# Side-chain replacements in a minibinder for a Knr4/Smi1-like protein

The target is a Knr4/Smi1-like domain-containing protein from Symmachiella.

Target sequence: MTWQEKLETTRRFCEQDDSLENYFGTAEGAPEEFMAALRDRFPFVDDDYLSFLRVSDGASFDICTLFGSGCSRYRGVIVELESLADDLEDIPEWEDIATENQLIPIGKTAWGDGLLMMPDQRIVVIDYIHQIPGEGRTLAQSFSTLMEEVFMGPQFPTIVAPDAWTPDSEDAWTHYLHQQGWWPEGNDK

Starting binder: SEFRQKLGRAMKRDLATMKENDFPQDLIEELESVLENFDKLSDEEVFKYAMKFARIVPNFELSQ

Co-folded model of the target and the binder:
Amino acid sequence: MTWQEKLETTRRFCEQDDSLENYFGTAEGAPEEFMAALRDRFPFVDDDYLSFLRVSDGASFDICTLFGSGCSRYRGVIVELESLADDLEDIPEWEDIATENQLIPIGKTAWGDGLLMMPDQRIVVIDYIHQIPGEGRTLAQSFSTLMEEVFMGPQFPTIVAPDAWTPDSEDAWTHYLHQQGWWPEGNDK
Amino acid sequence: SEFRQKLGRAMKRDLATMKENDFPQDLIEELESVLENFDKLSDEEVFKYAMKFARIVPNFELSQ
């Protein structure tokens, strides 16, 4: 299933069932001028991320939030970039992130790790307190893989750690992924 | 452990957000109690509380 099909399936599920109310959220699409501005500033931006923003101006997937234009209830990518540049200005590897345009902070985890889109379009998870940009852990090779295989797929546990740690399978998001067949239960080990 | 401490910091941030946005007082008191007893909680309990509040406070950027 493509990420577009998975996202639509989940939206339709939530129209009939409220068990995911605190786990999954979307918004109306971002203003079209935002996608053009994002591409001009970050030529490497993944076209799948822009396609996502057209249908949802940010989203939440259990323990992760994706940012957008700042026009929805979800935080803006540019606001986040500027905030990081301010907060990390005394650290040489971070001090010029708002002007060098070499990374896009497209989201965060519930515990404050950043989700960065790198110039090669990999999505990395990074601890801003203890790491510098090159030290981030690759979570997905592309935005489409992040959506299809990580947020709505069998690699969801890797958000927390790369090893065999598995979230509580009784929580609603984990149950939903198993129920859809997007994370087969026999693959936990 | 480092991850446990990271979850503690996230819960402290969530508490500040709840206080600034006038969340229900019983939720605020629950999280205050969790943080007061943080050192007594198992790693599993810390993770469950951290995720509970992360889901309750998903968008502290809801202001205009």

Every structure and change in binding described here is predicted by computation, not measured.

## K6→S and L7→M

With K6→S and L7→M, predicted binding drops. In the starting binder, both residues sit in helix 1 against target W111, and K6 also forms salt bridges with target D113 and D127. Serine is too short and uncharged to keep those bridges, while methionine is greasy like leucine but more flexible. The candidate has no reliable pose, and either replacement could be responsible.

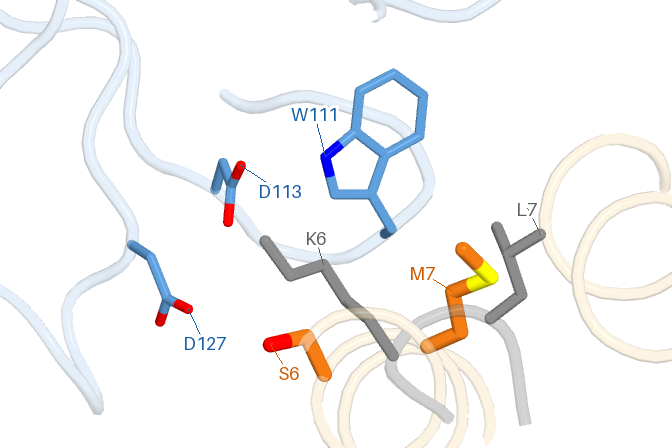
K6→S and L7→M near target W111, D113 and D127, with old side chains gray, new ones orange and target residues blue. Dashes in these pictures mark polar contacts in a single prediction; a bond that most other predictions lack is treated as absent in the text.

## K6→L, L7→F and F47→S

For the binder carrying K6→L, L7→F and F47→S, predicted association is disfavored relative to the starting design. Position 6 again loses its charge, and position 7 brings a bulkier group to target W111. In helix 3, serine removes the ring that rested on target W165. Any of these could explain why the candidate finds no dependable placement.

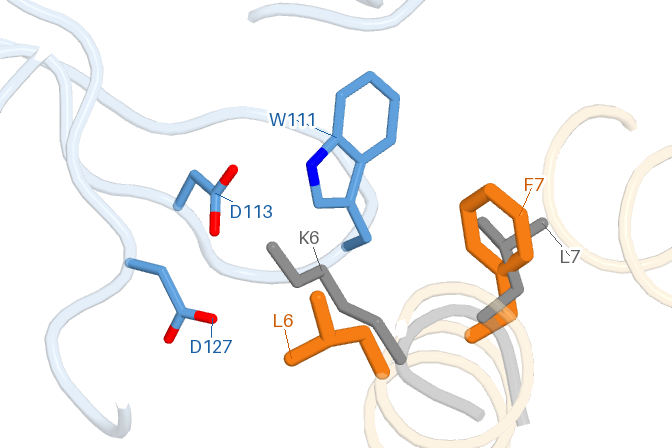
K6→L and L7→F beside target W111, D113 and D127.

## E44→D

Computationally, the binder carrying E44→D binds comparably to the starting design. E44, in helix 3, has no lasting contact with the target, and the shorter aspartate only grazes target W165. Keeping the same charge at the edge of the interface appears to change little, and the replacement is set aside.

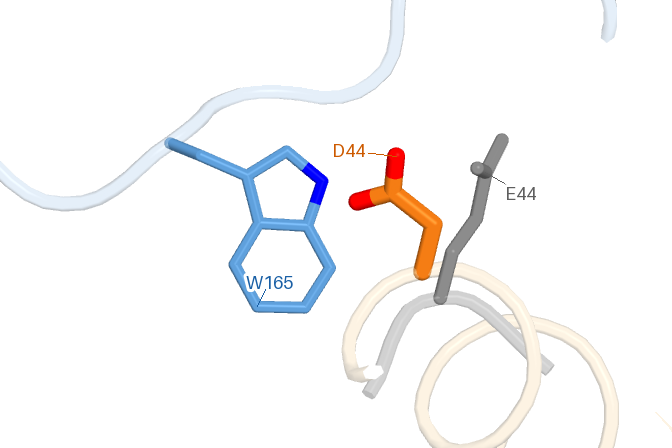
E44→D with target W165.

## G8→L

With G8→L introduced, predicted affinity holds steady. Leucine generally suits a helix better than glycine, but neither residue engages the target from this spot in helix 1. The starting binder remains the best design so far.

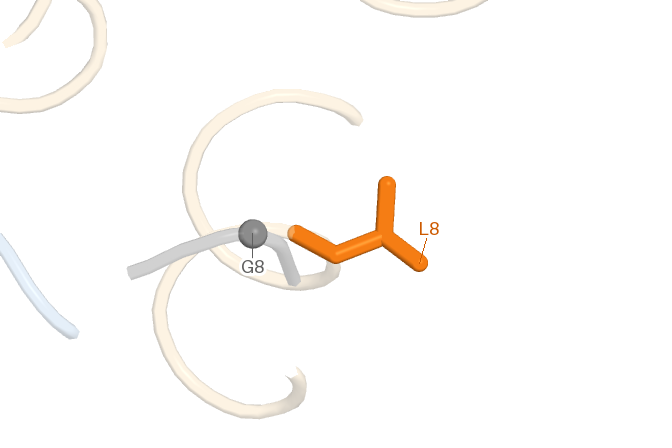
G8→L, with no target residue near enough to draw.

## E2→K, G8→K and R55→I

Given E2→K, G8→K and R55→I, modelled binding weakens. Binder E2 lies near the like charge of target D127, so lysine might seem welcome there, and position 8 has no contact to lose. However, R55 in helix 3 rests on target Y23 and forms a salt bridge with target D62, which isoleucine cannot do. That loss may outweigh any gain, though the candidate's uncertain pose leaves the cause open.

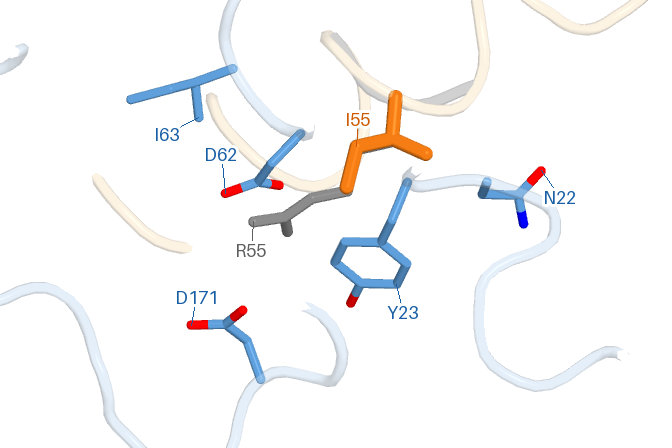
R55→I laid onto the earlier design's pose, with target Y23, D62 and D171 among its neighbors.

## K6→E, R55→K and N59→H

Association of the binder carrying K6→E, R55→K and N59→H is predicted to be less favorable than that of the starting design. Glutamate puts a negative charge where K6 paired with target D113 and D127, which is expected to repel them. Lysine at 55 keeps the charge but lacks arginine's flat, hydrogen-bonding tip, and N59 had only brushed target R73 and Y74. Charge reversal is a plausible cause, but no clear pose emerges to support it.

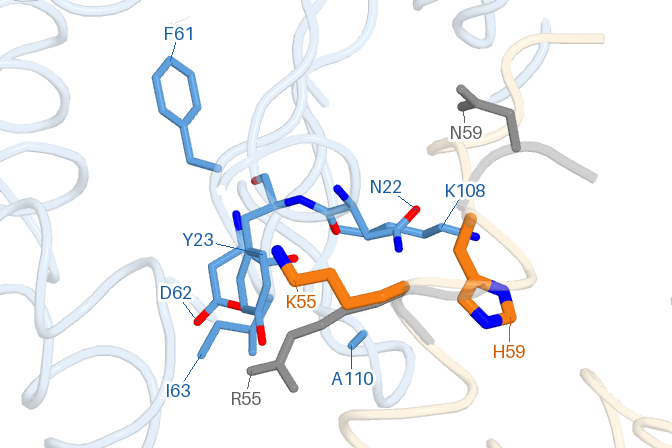
R55→K and N59→H laid onto the earlier design's pose, near target N22, Y23 and D62.

## L7→Y

In the computation, the binder carrying L7→Y compares unfavorably with the starting design. This replacement alone is enough to leave the pose uncertain. Leucine fits against target W111, and tyrosine's larger, rigid ring and polar hydroxyl probably fit that space poorly. Offering an aromatic partner to a tryptophan does not guarantee better packing.

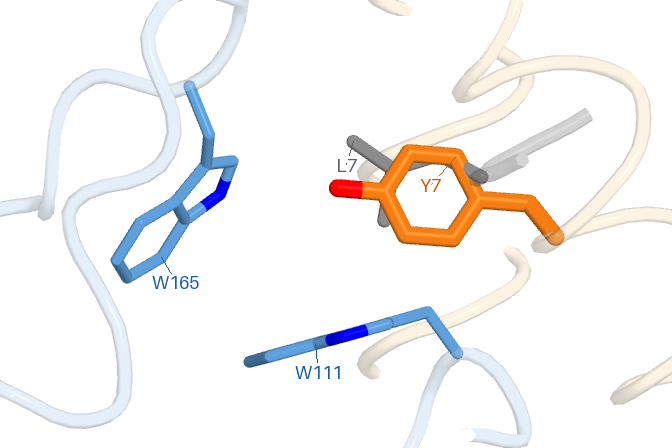
L7→Y with target W111 and W165.

## Q5→E

After Q5→E, the binder's expected affinity is about the same. Although it neighbors K6 in helix 1, position 5 makes no persistent target contact as either glutamine or glutamate. The added charge seems to matter little there, and it is not kept.

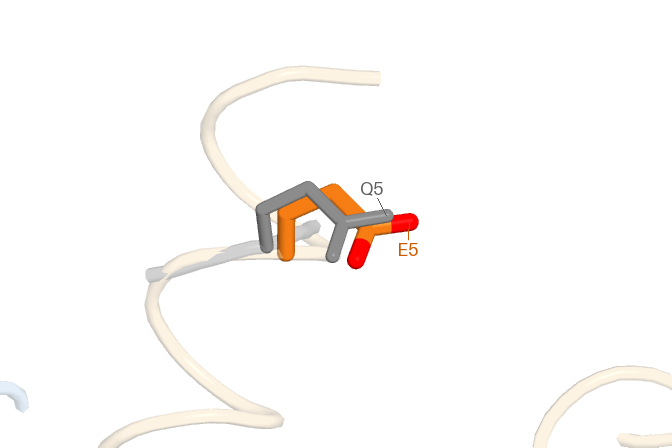
Q5→E, with no target residue close enough to show.

## R13→N and R55→F

Predicted binding falls with R13→N and R55→F, and the candidate has no trustworthy pose. Binder R13, in helix 1, has no stable target contact in the starting design. Phenylalanine at 55 could in principle lie against target Y23, but it cannot pair with target D62. The missing salt bridge is the likelier explanation, although the two replacements are not tested separately.

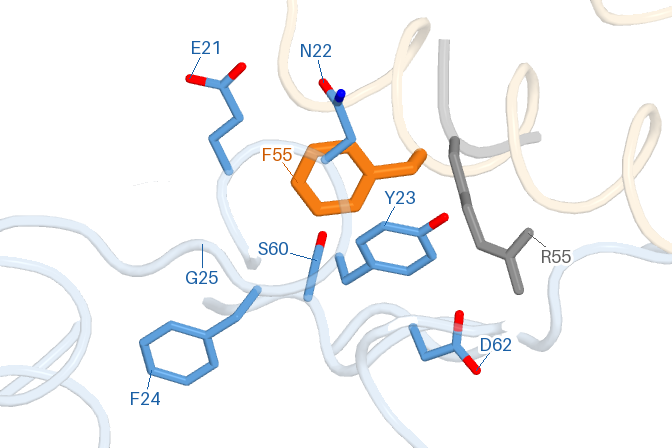
R55→F among target residues including N22, Y23 and D62.

## D14→F and E44→D

For the binder carrying D14→F and E44→D, predicted association is strongly favored over the starting design. D14, in helix 1, had no regular partner, whereas phenylalanine packs against target A110 and W111. It extends the nonpolar surface that binder F3, L7 and A10 already present to that tryptophan. D44 makes no lasting contact and was neutral alone, so F14 probably supplies the gain.

Other contacts shift too. Binder F3 gains target A161 and P162, and F47 gains target V160, while A54 leaves target A110. Both replacements are carried forward in the new best design so far.

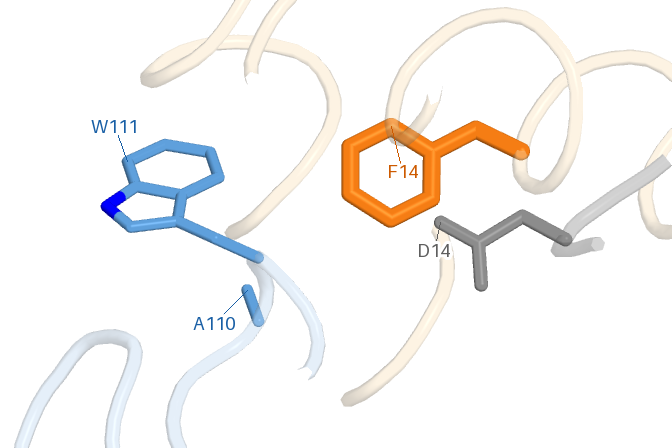
D14→F beside target A110 and W111.

## A50→K and R55→E

Computationally, the binder carrying A50→K and R55→E binds far less well than the best design so far. In that design, A50 in helix 3 sits against target W111, and R55 forms salt bridges with both target D62 and D171. A long, charged lysine probably crowds the tryptophan, while glutamate would face acids with another acid. Either could account for the lack of a reliable pose.

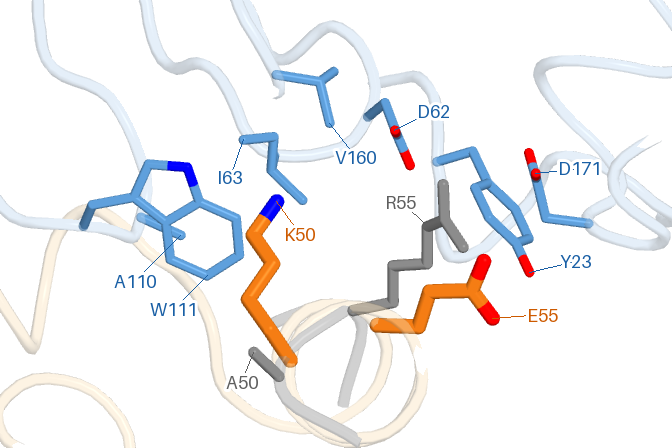
A50→K and R55→E laid onto the earlier design's pose, near target W111, Y23, D62 and D171.

## A54→P, R55→H and L62→Y

With A54→P, R55→H and L62→Y introduced, predicted affinity falls sharply. Binder A54 nestles against target I63 and W111, and proline there is likely to distort helix 3. Histidine is shorter than arginine and mostly neutral, a poor partner for target D62 and D171. Binder L62 packs on target R73 and Y74, where tyrosine would need more room. The candidate does not settle into a clear pose, and these effects cannot be separated.

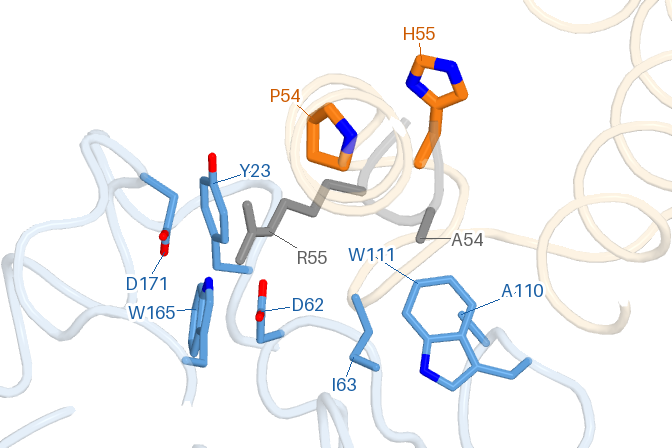
A54→P and R55→H laid onto the earlier design's pose, with target I63, W111, D62 and D171 nearby.

## E2→A, G8→L and K12→R

Binding is predicted to rise with E2→A, G8→L and K12→R. None of these new helix 1 side chains holds a contact with the target, but alanine removes the negative charge that lay near target D127. Relief of that repulsion is a reasonable explanation, since G8→L was neutral earlier and K12→R preserves charge. No candidate isolates E2→A, however, and all three replacements join the best design so far.

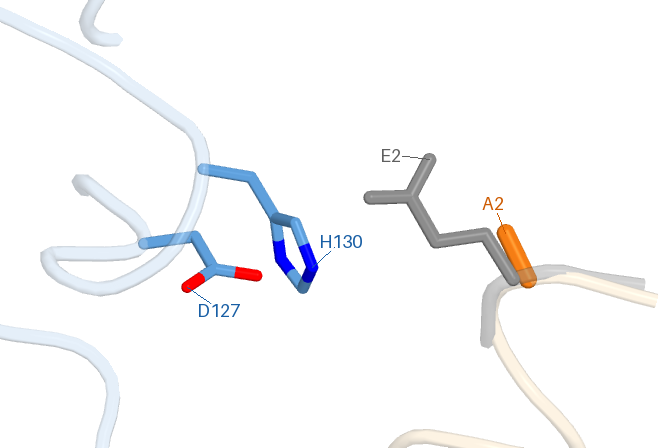
E2→A near target D127 and H130.

## P58→L

For the binder carrying P58→L, modelled association is favored over the best design so far. Proline had no consistent target contact, whereas leucine reaches from helix 3 to pack on target I63 and T65. It also restores a backbone hydrogen-bond donor, which may steady the helix. Binder F47 and M51 lose contact with target V160, but the new packing appears to outweigh that, and the replacement is kept.

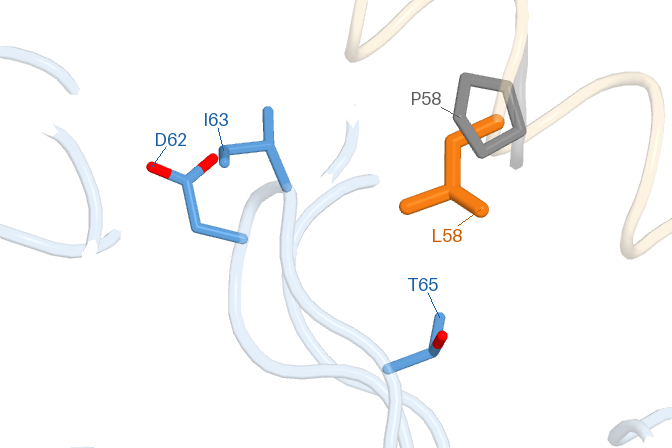
P58→L with target D62, I63 and T65.

## F3→M, R4→H and R55→W

In the prediction, the binder carrying F3→M, R4→H and R55→W fares much worse than the best design so far, and its placement is uncertain. Binder F3 lies against target W111, A161, P162 and W165, a broad surface that methionine may cover less well. Histidine shortens the side chain that rested on target W165 from position 4. Tryptophan at 55 adds bulk and gives up the salt bridges to target D62 and D171. The decline cannot be assigned to any one replacement.

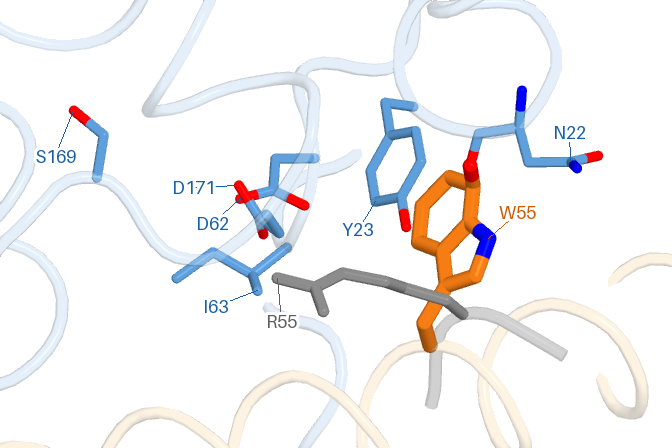
R55→W amid target residues including Y23, D62 and D171.

## The final design and what the target favors

The best design overall carries E2→A, G8→L, K12→R, D14→F, E44→D and P58→L. It has a confidently modelled interface and is predicted to bind far better than the starting binder.

Final binder: SAFRQKLLRAMRRFLATMKENDFPQDLIEELESVLENFDKLSDDEVFKYAMKFARIVLNFELSQ

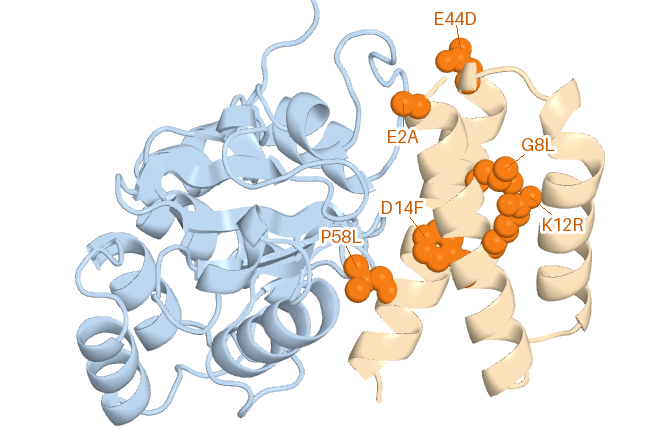
The final complex, with the target pale blue, the binder pale orange and the side chains that differ from the start as orange spheres.

The predictions favor a nonpolar face around target W111, built from binder F3, L7, A10 and F14 in helix 1 and A50, M51 and A54 in helix 3. Size seems to matter: the best design has alanines at 10, 50 and 54, leucine at 7 and an aromatic ring at 14. Binder F3 and F47 cover the target loop around A161 and W165, while leucines at 58 and 62 extend the packing to target I63, T65 and Y74.

Beside this face, the predictions favor long, positive side chains: binder K6 for target D113 and D127, and R55 for target Y23, D62 and D171. Every candidate that replaces either one fares worse, though always with other replacements present. Positions 5, 8 and 44 tolerate the single replacements tried.

The predictions argue against tyrosine at 7 and prefer leucine to proline at 58. More tentatively, they suggest avoiding proline at 54, a long charged side chain at 50, and acids at 2, 6 or 55, where the target presents negative charges of its own.